Designing a minibinder against a chorismate--pyruvate lyase family protein

The starting design is a 64-residue minibinder: QYSKKEEKQGRQIYQKLMAIEQKGKKLTKKEYKYFKKAIKKLRKKNPDMGKVLKAVLQYVLKNQ

Its target is a chorismate--pyruvate lyase family protein from Pseudomonadota, possibly a single domain: MRTFPRPVHPPLLAWLRAEGSLTARLRAHGRVEVVVLQQGTQSLWPRERADLNTRSGHVREVMLLLNGLPAVWARSATPHRARQGPWKALANLGNRPLAELLFQRRHIQRDQLQPHRLTRRGQITGRIRQSWNKLHGATPASPLPRWARSSVFWRQGQPLRVLEALAPWTTQLPLR

Predicted structure:
């Protein structure tokens, strides 16, 4: 059973399937900067509620800039109890990449990556549009992502869901 | 690997490409040559930025 929608262009499919750190894969192409867009308690999206079995949680939204260009919009969500326990390091992450918590530490498991096709009127696309108004300086608008991927990370039985939406031009880059 | 000057130059190229893409217009031969030259010059000074902008140009061409 395929987990990715069809048809999917081969470079896009490779990026959607790429295990490991998306931040590290972008760093193969230049300087990556994390811009924190929003962080705090939110009522969770229906898909997040299902994946995390809770109605509200701690949310962190960031933009990854590659050489100053918006390349990835990312949203992490975790239940309140997980944020006070196994995922408490999120509190002190600041503008450091979430990947430092996920891929440099032992005893973290990751569920299978799930693809998401983003529509013009969809919730994720709407949230990304709002994010452009919160960026500072001369950061240019990027074309809105058409695809995202999500997965759930587990530490000591507590989940952290990460969704990563890719600017369309990002998949034209060689995948390391 | 880090250069803010070339990143500023690259953002200007990127903004021009995005303006064309947003309007749904095809790149003319003159525009294509302009961008190709601009990206080649930038790539000599900052290969990472130049390669990323080449990917952006390829994206814009595919959307014509």
């Amino acid at each position: 059973m395929r987990t990715f929608p069809r048809p999917v262009h081969p470079p896009l499919l490779a990026w959607l399937r790429a295990e490991g750190s998306l931040t590290a894969r972008l760093r193969a192409h230049g300087r990556v900067e994390v811009v924190v867009l929003q962080q705090g308690t939110q009522s969770l999206w229906p898909r997040e509620r299902a994946d995390l079995n809770t109605r509200s949680g701690h949310v962190r939204e960031v933009m990854l800039l590659l050489n100053g260009l918006p390349a990835v919009w990312a949203r992490s969500a975790t239940p309140h109890r997980a944020r006070q326990g196994p995922w408490k390091a999120l509190a002190n992450l600041g503008n450091r990449p979430l990947a430092e918590l996920l891929f440099q530490r032992r005893h973290i498991q990751r569920d299978q990556l799930q693809p998401h096709r983003l529509t013009r009127r969809g919730q994720i696309t709407g949230r990304i549009r709002q994010s452009w108004n919160k960026l500072h300086g001369a950061t240019p608008a990027s074309p809105l992502p058409r695809w995202a991927r999500s997965s759930v990370f587990w530490r000591q039985g507590q989940p952290l869901r990460v969704l990563e939406a890719l600017a369309p031009w990002t998949t034209q880059l060689p995948l390391r | 690997q880090y250069s803010k000057k070339e990143e500023k130059q690259g953002r200007q190229i990127y903004q021009k490409l995005m303006a064309i893409e947003q309007k749904g217009k095809k790149l003319t031969k003159k525009e294509y040559k302009y961008f190709k030259k601009a990206i080649k010059k930038l790539r000599k000074k900052n290969p990472d930025m130049g390669k990323v902008l080449k990917a952006v140009l390829q994206y814009v061409l595919k959307n014509q």

Every structure and binding effect described here is a computational prediction, not a measurement.

Helices 1 and 3 of the binder face the target. On helix 1, E7 forms a salt bridge with target R31, Y14 lies against target L69, P140 and W169, and M18 meets target P143. On helix 3, D48 rests on target H29 and G30, while V52, V56 and Y59 gather around target W169. This is the first working design, on which replacements are made. Residues belong to the binder unless marked as the target's.

Is the design with K4F, V56I and Q58L an improvement or a regression?

Result: Neither; predicted binding is on par. I56 meets target W169 as valine does, while F4 and L58 only graze the target, so their added hydrophobic surface probably finds little use. The working design stands.

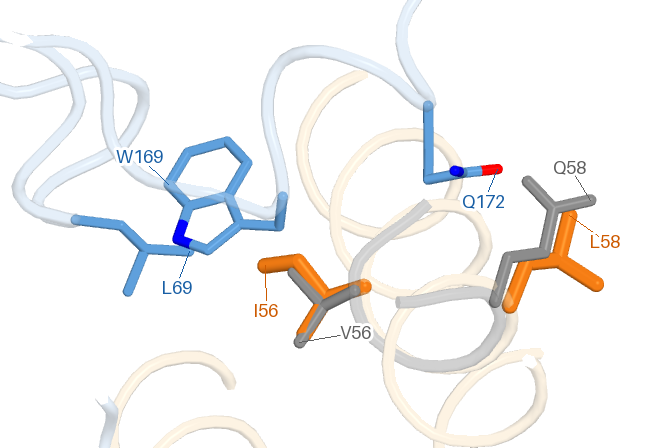
V56I and Q58L near target L69, W169 and Q172, with old side chains gray, new ones orange and target residues blue. These views use one predicted model apiece and draw its polar contacts as dashes; the description keeps to bonds found in a majority of the models.

Do Y14L, M18Y, L53I and V56I hurt binding?

Result: Yes, predicted binding suffers. Leucine at 14 still reaches target L69 but cannot make tyrosine's hydrogen bonds to target S142 and W169. That loss may outweigh the wider reach of Y18 along the target loop from P140 to P143. The design is dropped.

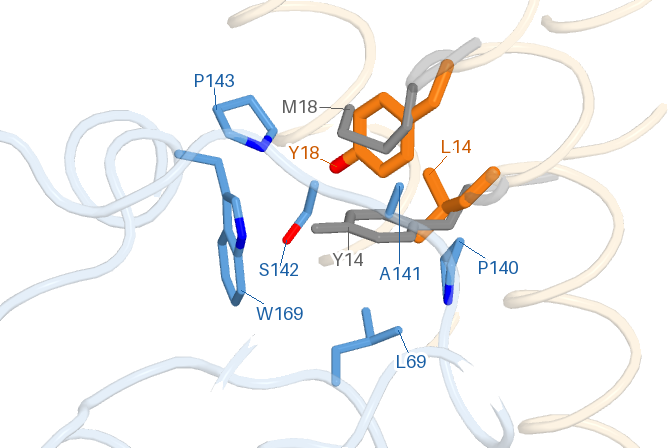
Y14L and M18Y near target L69, S142, P143 and W169.

How would E7F, Y14N, V56I and K62D change engagement with the target?

Result: They greatly weaken predicted engagement. Uncharged F7 cannot form the salt bridge to target R31, and N14 retains only target L69. D62 still hydrogen-bonds to target Q172, so helix 1 is the likelier source of trouble. Nothing is kept.

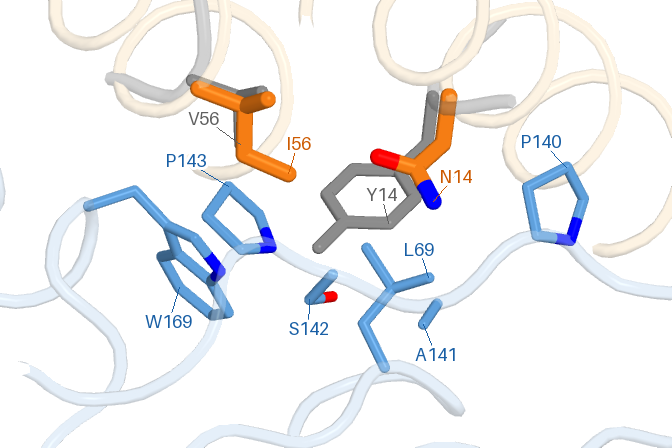
Y14N and V56I near target L69, S142 and W169.

Would Y2F, D48P, V56L and Y59G disrupt binding?

Result: Yes, predicted binding is badly disrupted. Glycine removes the ring that lies against target P143, P168 and W169, and may also loosen helix 3. P48 only brushes the target and F2 leaves target R31, so the blame may be shared. The design is discarded.

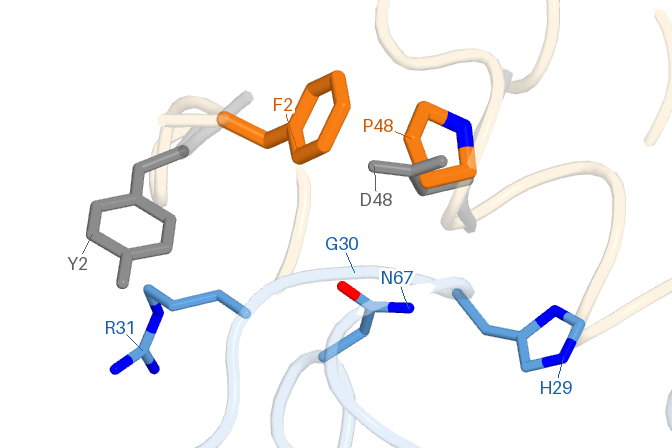
D48P and Y2F near target H29, G30, R31 and N67.

Do Y2F, R11G, M18Q and M49I raise binding?

Result: They don't; predicted binding is flat. Q18 meets target P143 as methionine does. F2 loses target R31 and I49 loses target L69, which suggests that these contacts are dispensable. The working design is unchanged.

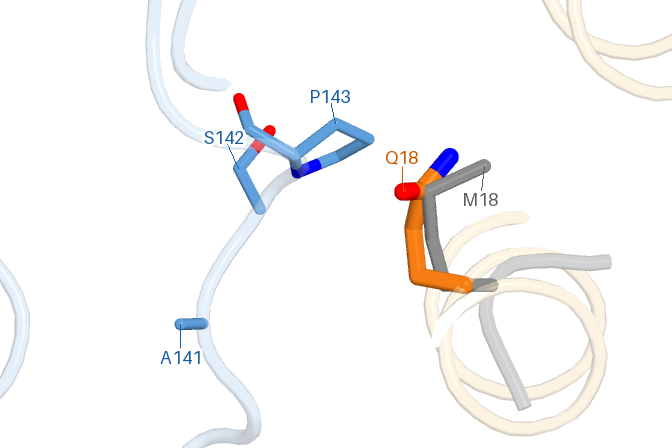
M18Q near target A141, S142 and P143.

Does binding get worse or better with Q15D, A55F and K62R?

Result: Most likely neither, by the prediction. F55 extends to target P174, but D15 gives up target P140, and R62 trades a hydrogen bond with target Q172 for contact with target H9. Gains and losses may cancel, and nothing carries forward.

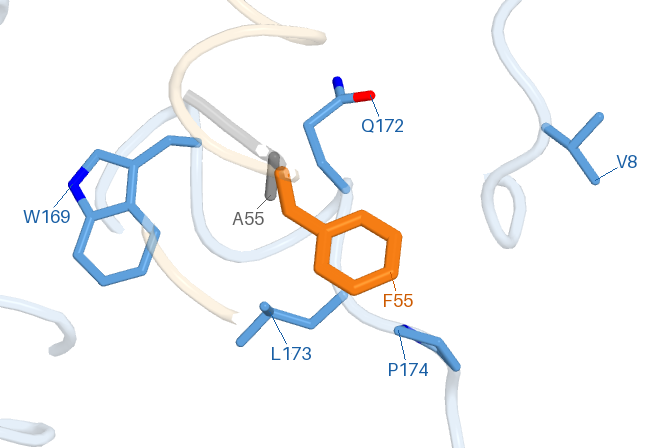
A55F near target Q172, L173 and P174.

Is the design with E7Q, A55Y and V56R an improvement or a regression?

Result: A large predicted regression. The binder cannot be placed reliably, so no new contacts explain it. Plausibly, it is costly both to remove the charge facing target R31 and to put a long, charged arginine where valine meets target W169. The design is dropped.

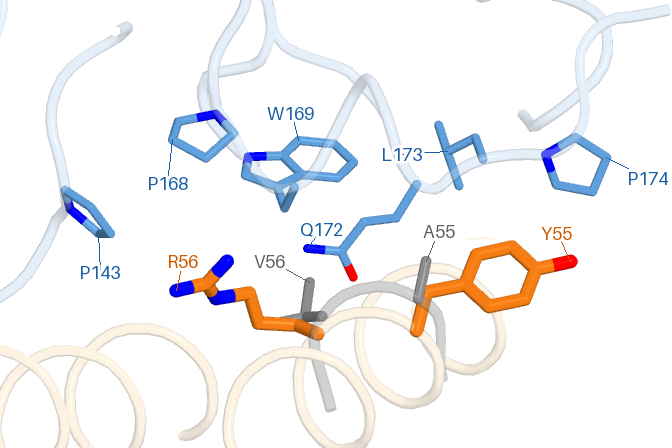
A55Y and V56R with target W169, Q172 and L173.

Do R11K, M18F, K51R and Y59W hurt binding?

Result: No, they are predicted to help. W59 keeps tyrosine's partners and adds target R146 and Q172. It also hydrogen-bonds to the backbone of target P168, a role suited to tryptophan's ring NH. F18 spreads across target A141, S142 and P143. K11 and R51 hardly engage, so the larger rings probably supply the gain, though neither is tested alone. This becomes the working design, with all four replacements.

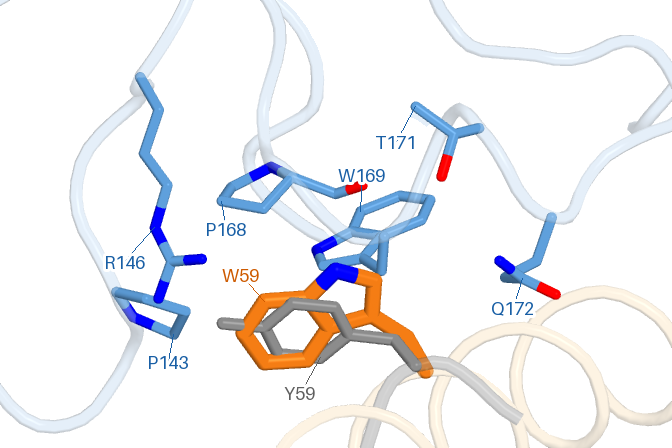
Y59W near target P143, R146, P168, W169 and Q172.

How would Q1D, K11L, Y14L and F18V change engagement?

Result: Modelled engagement weakens sharply. L14 loses target P70 and W169, V18 loses target A141, and W59 loses its hydrogen bond. Shrinking two neighbouring rings together may leave helix 1 poorly supported. The working design stands.

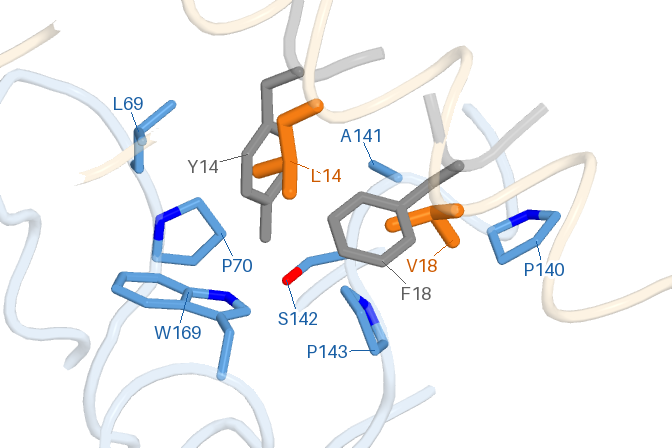
Y14L and F18V near target L69, P70, A141 and W169.

Would Y14A, L27I, D48N and K62L disrupt binding?

Result: No, predicted binding looks undisturbed. N48 sits as aspartate does, but A14 touches only target L69, and the hydrogen bonds from positions 14, 59 and 62 disappear. The contacts do not explain this tolerance, which warns against blaming earlier losses on position 14 alone. Nothing is kept.

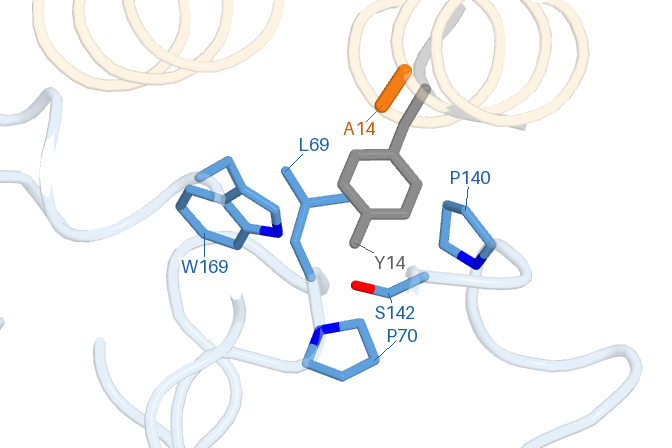
Y14A near target L69, P70, S142 and W169.

Do E7K, Y14F, D48E and A55G raise binding?

Result: They don't; computed binding falls steeply. F14 and E48 preserve much of the earlier packing, but K7 replaces the salt bridge with a charge that target R31 should repel. That reversal is a likely cause, perhaps compounded by G55, which loses target L173 and suits a helix poorly. The design is discarded.

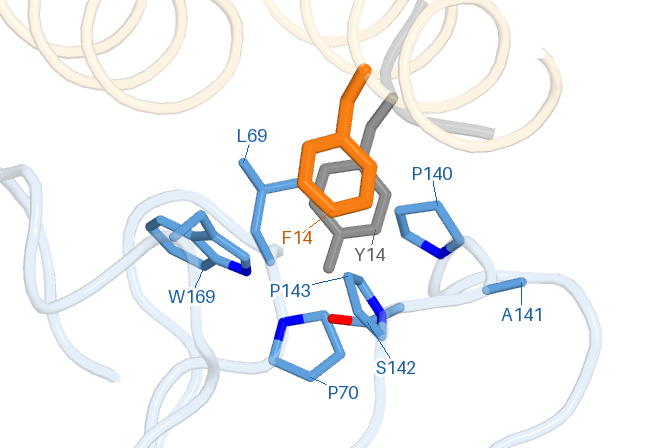
Y14F near target L69, P140, S142 and W169.

Does binding get worse or better with A19S, D48N and K62L?

Result: Neither is expected. S19 picks up target P140, N48 stays on target H29 and G30, and L62 forfeits the hydrogen bond to target Q172, which again seems to matter little. The working design stays.

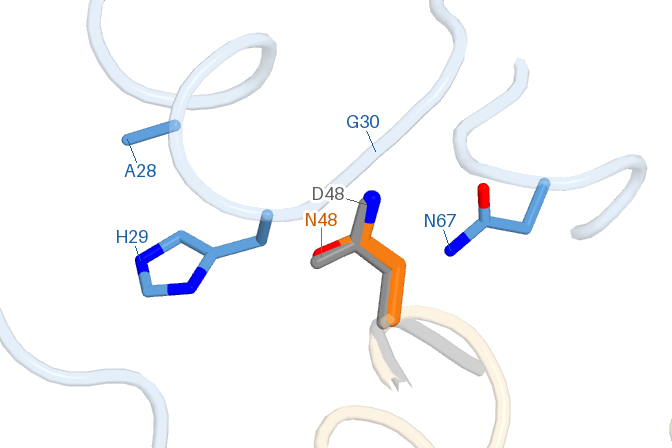
D48N near target H29, G30 and N67.

Is the design with K11M, D48S, A55H and W59E an improvement or a regression?

Result: A severe regression in predicted binding. E59 holds none of tryptophan's contacts, the binder shifts, and Y14 and V56 no longer lie against target W169. A small, charged side chain probably cannot cover this patch of proline and tryptophan rings. Nothing carries forward.

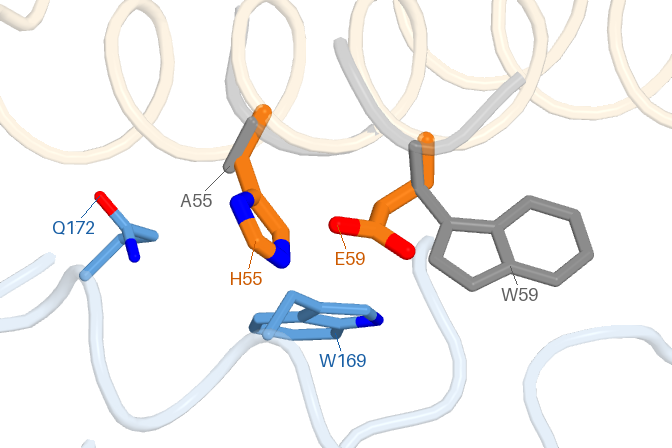
W59E and A55H near target W169 and Q172, with the old binder laid onto the new pose.

Do D48N, M49V and V56I hurt binding?

Result: No, predicted binding improves. N48 keeps target H29 and G30 and gains a backbone hydrogen bond to target N67. The shorter V49 retains target N67 but leaves target L69, I56 stays on target W169, and V52 now reaches target H29. Helix 3 may be seated more snugly. D48N and V56I also appear in designs with no gain, so the credit goes to the set, and all three enter the working design.

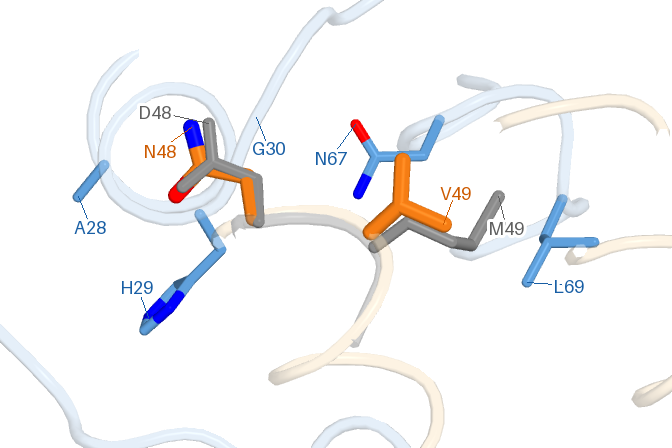
D48N and M49V near target H29, G30, N67 and L69.

How would E7Y, Y14R and V52Q change engagement?

Result: They weaken computed engagement. Y7 loses the salt bridge to target R31, and R14 keeps only target L69. Q52 adds hydrogen bonds to target N67 and the backbone of target L66, but loses target H29 and L173. The new bonds apparently cannot make up the difference, and the design is dropped.

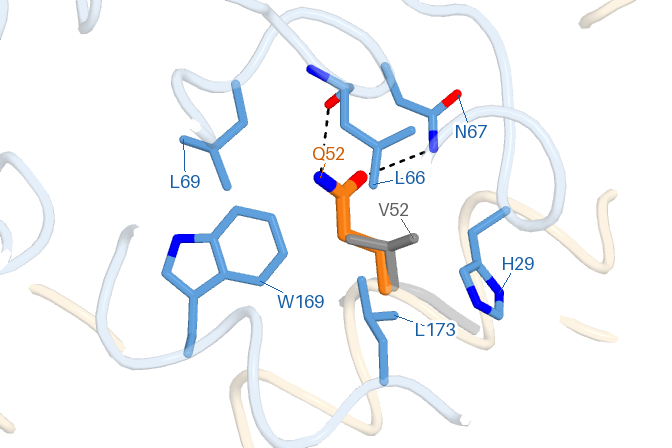
V52Q near target H29, L66, N67, W169 and L173.

Would E7N, F18H and N48G disrupt binding?

Result: Yes, heavily, according to the prediction. No dependable arrangement emerges, so only the old contacts offer clues. N7 lacks the charge that pairs with target R31, and histidine is more polar than the phenylalanine covering target P140 to P143. The working design stands.

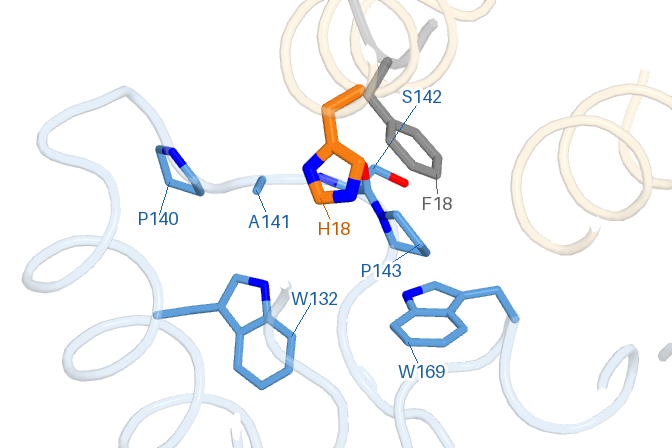
F18H with target P140, A141, S142 and P143.

Do E7D, Y14N, F18Y and V52T raise binding?

Result: They don't; predicted binding is far lower. D7 keeps the negative charge but loses the salt bridge, presumably because it is too short to reach target R31. T52 gives up target H29, L66 and L173. N14, Y18 and T52 all make hydrogen bonds, without rescuing the design. Nothing is kept.

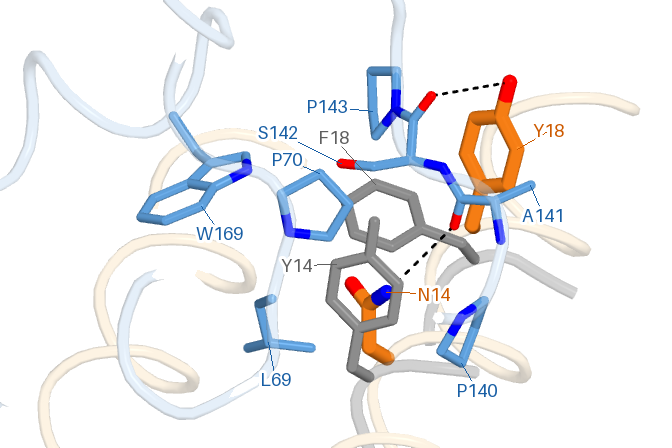
F18Y and Y14N near target L69, A141, S142 and P143.

Does binding get worse or better with K4N, Q22S and I56K?

Result: Worse, the prediction says. N4 removes a positive charge near target R31, which ought to help. However, K56 brings a charge to the hydrophobic contact with target W169, which may be why the binder shifts and Y14 leaves target A141 and S142. The design is discarded.

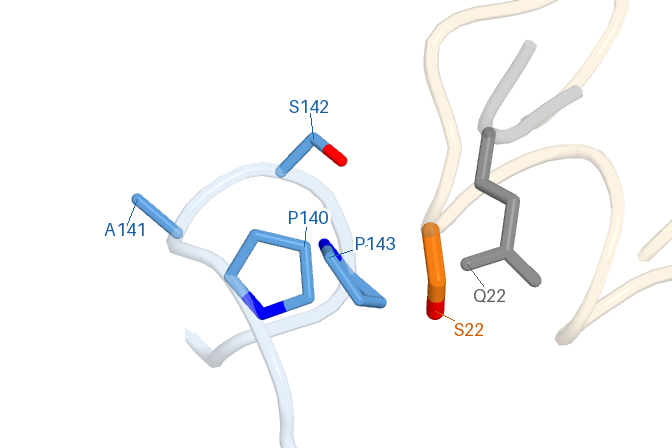
Q22S near target P140 and A141.

The best design overall carries R11K, M18F, D48N, M49V, K51R, V56I and Y59W. Its interface is modelled with confidence, and it is predicted to bind better than the start.

Final sequence: QYSKKEEKQGKQIYQKLFAIEQKGKKLTKKEYKYFKKAIKKLRKKNPNVGRVLKAILQWVLKNQ

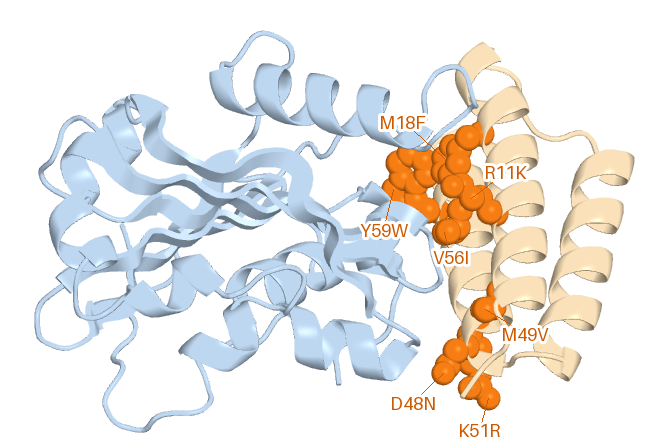
The whole final complex, with the target pale blue, the binder pale orange and side chains that differ from the start as orange spheres.

On helix 1, the predictions favor glutamate at 7, with both the charge and the length to pair with target R31; every design replacing it fares worse. They also favor phenylalanine at 18 against the target loop from P140 to P143. Tyrosine at 14 is a sensible choice beside target L69 and S142, although alanine is tolerated in one design.

On helix 3, they favor a large aromatic at 59, preferably tryptophan, against target P143, P168 and W169. Valine at 52 and isoleucine at 56 give target W169 further hydrophobic cover, while asparagine at 48 and valine at 49 fit beside target N67. Positions 2 and 62 appear forgiving.

Because replacements come in groups, these preferences are inferences. The predictions argue against shortening, neutralizing or reversing the charged side chain at 7, removing the ring at 59, putting a positive charge at 56, shrinking 14 and 18 together, and trading hydrophobic packing at 52 for hydrogen bonds.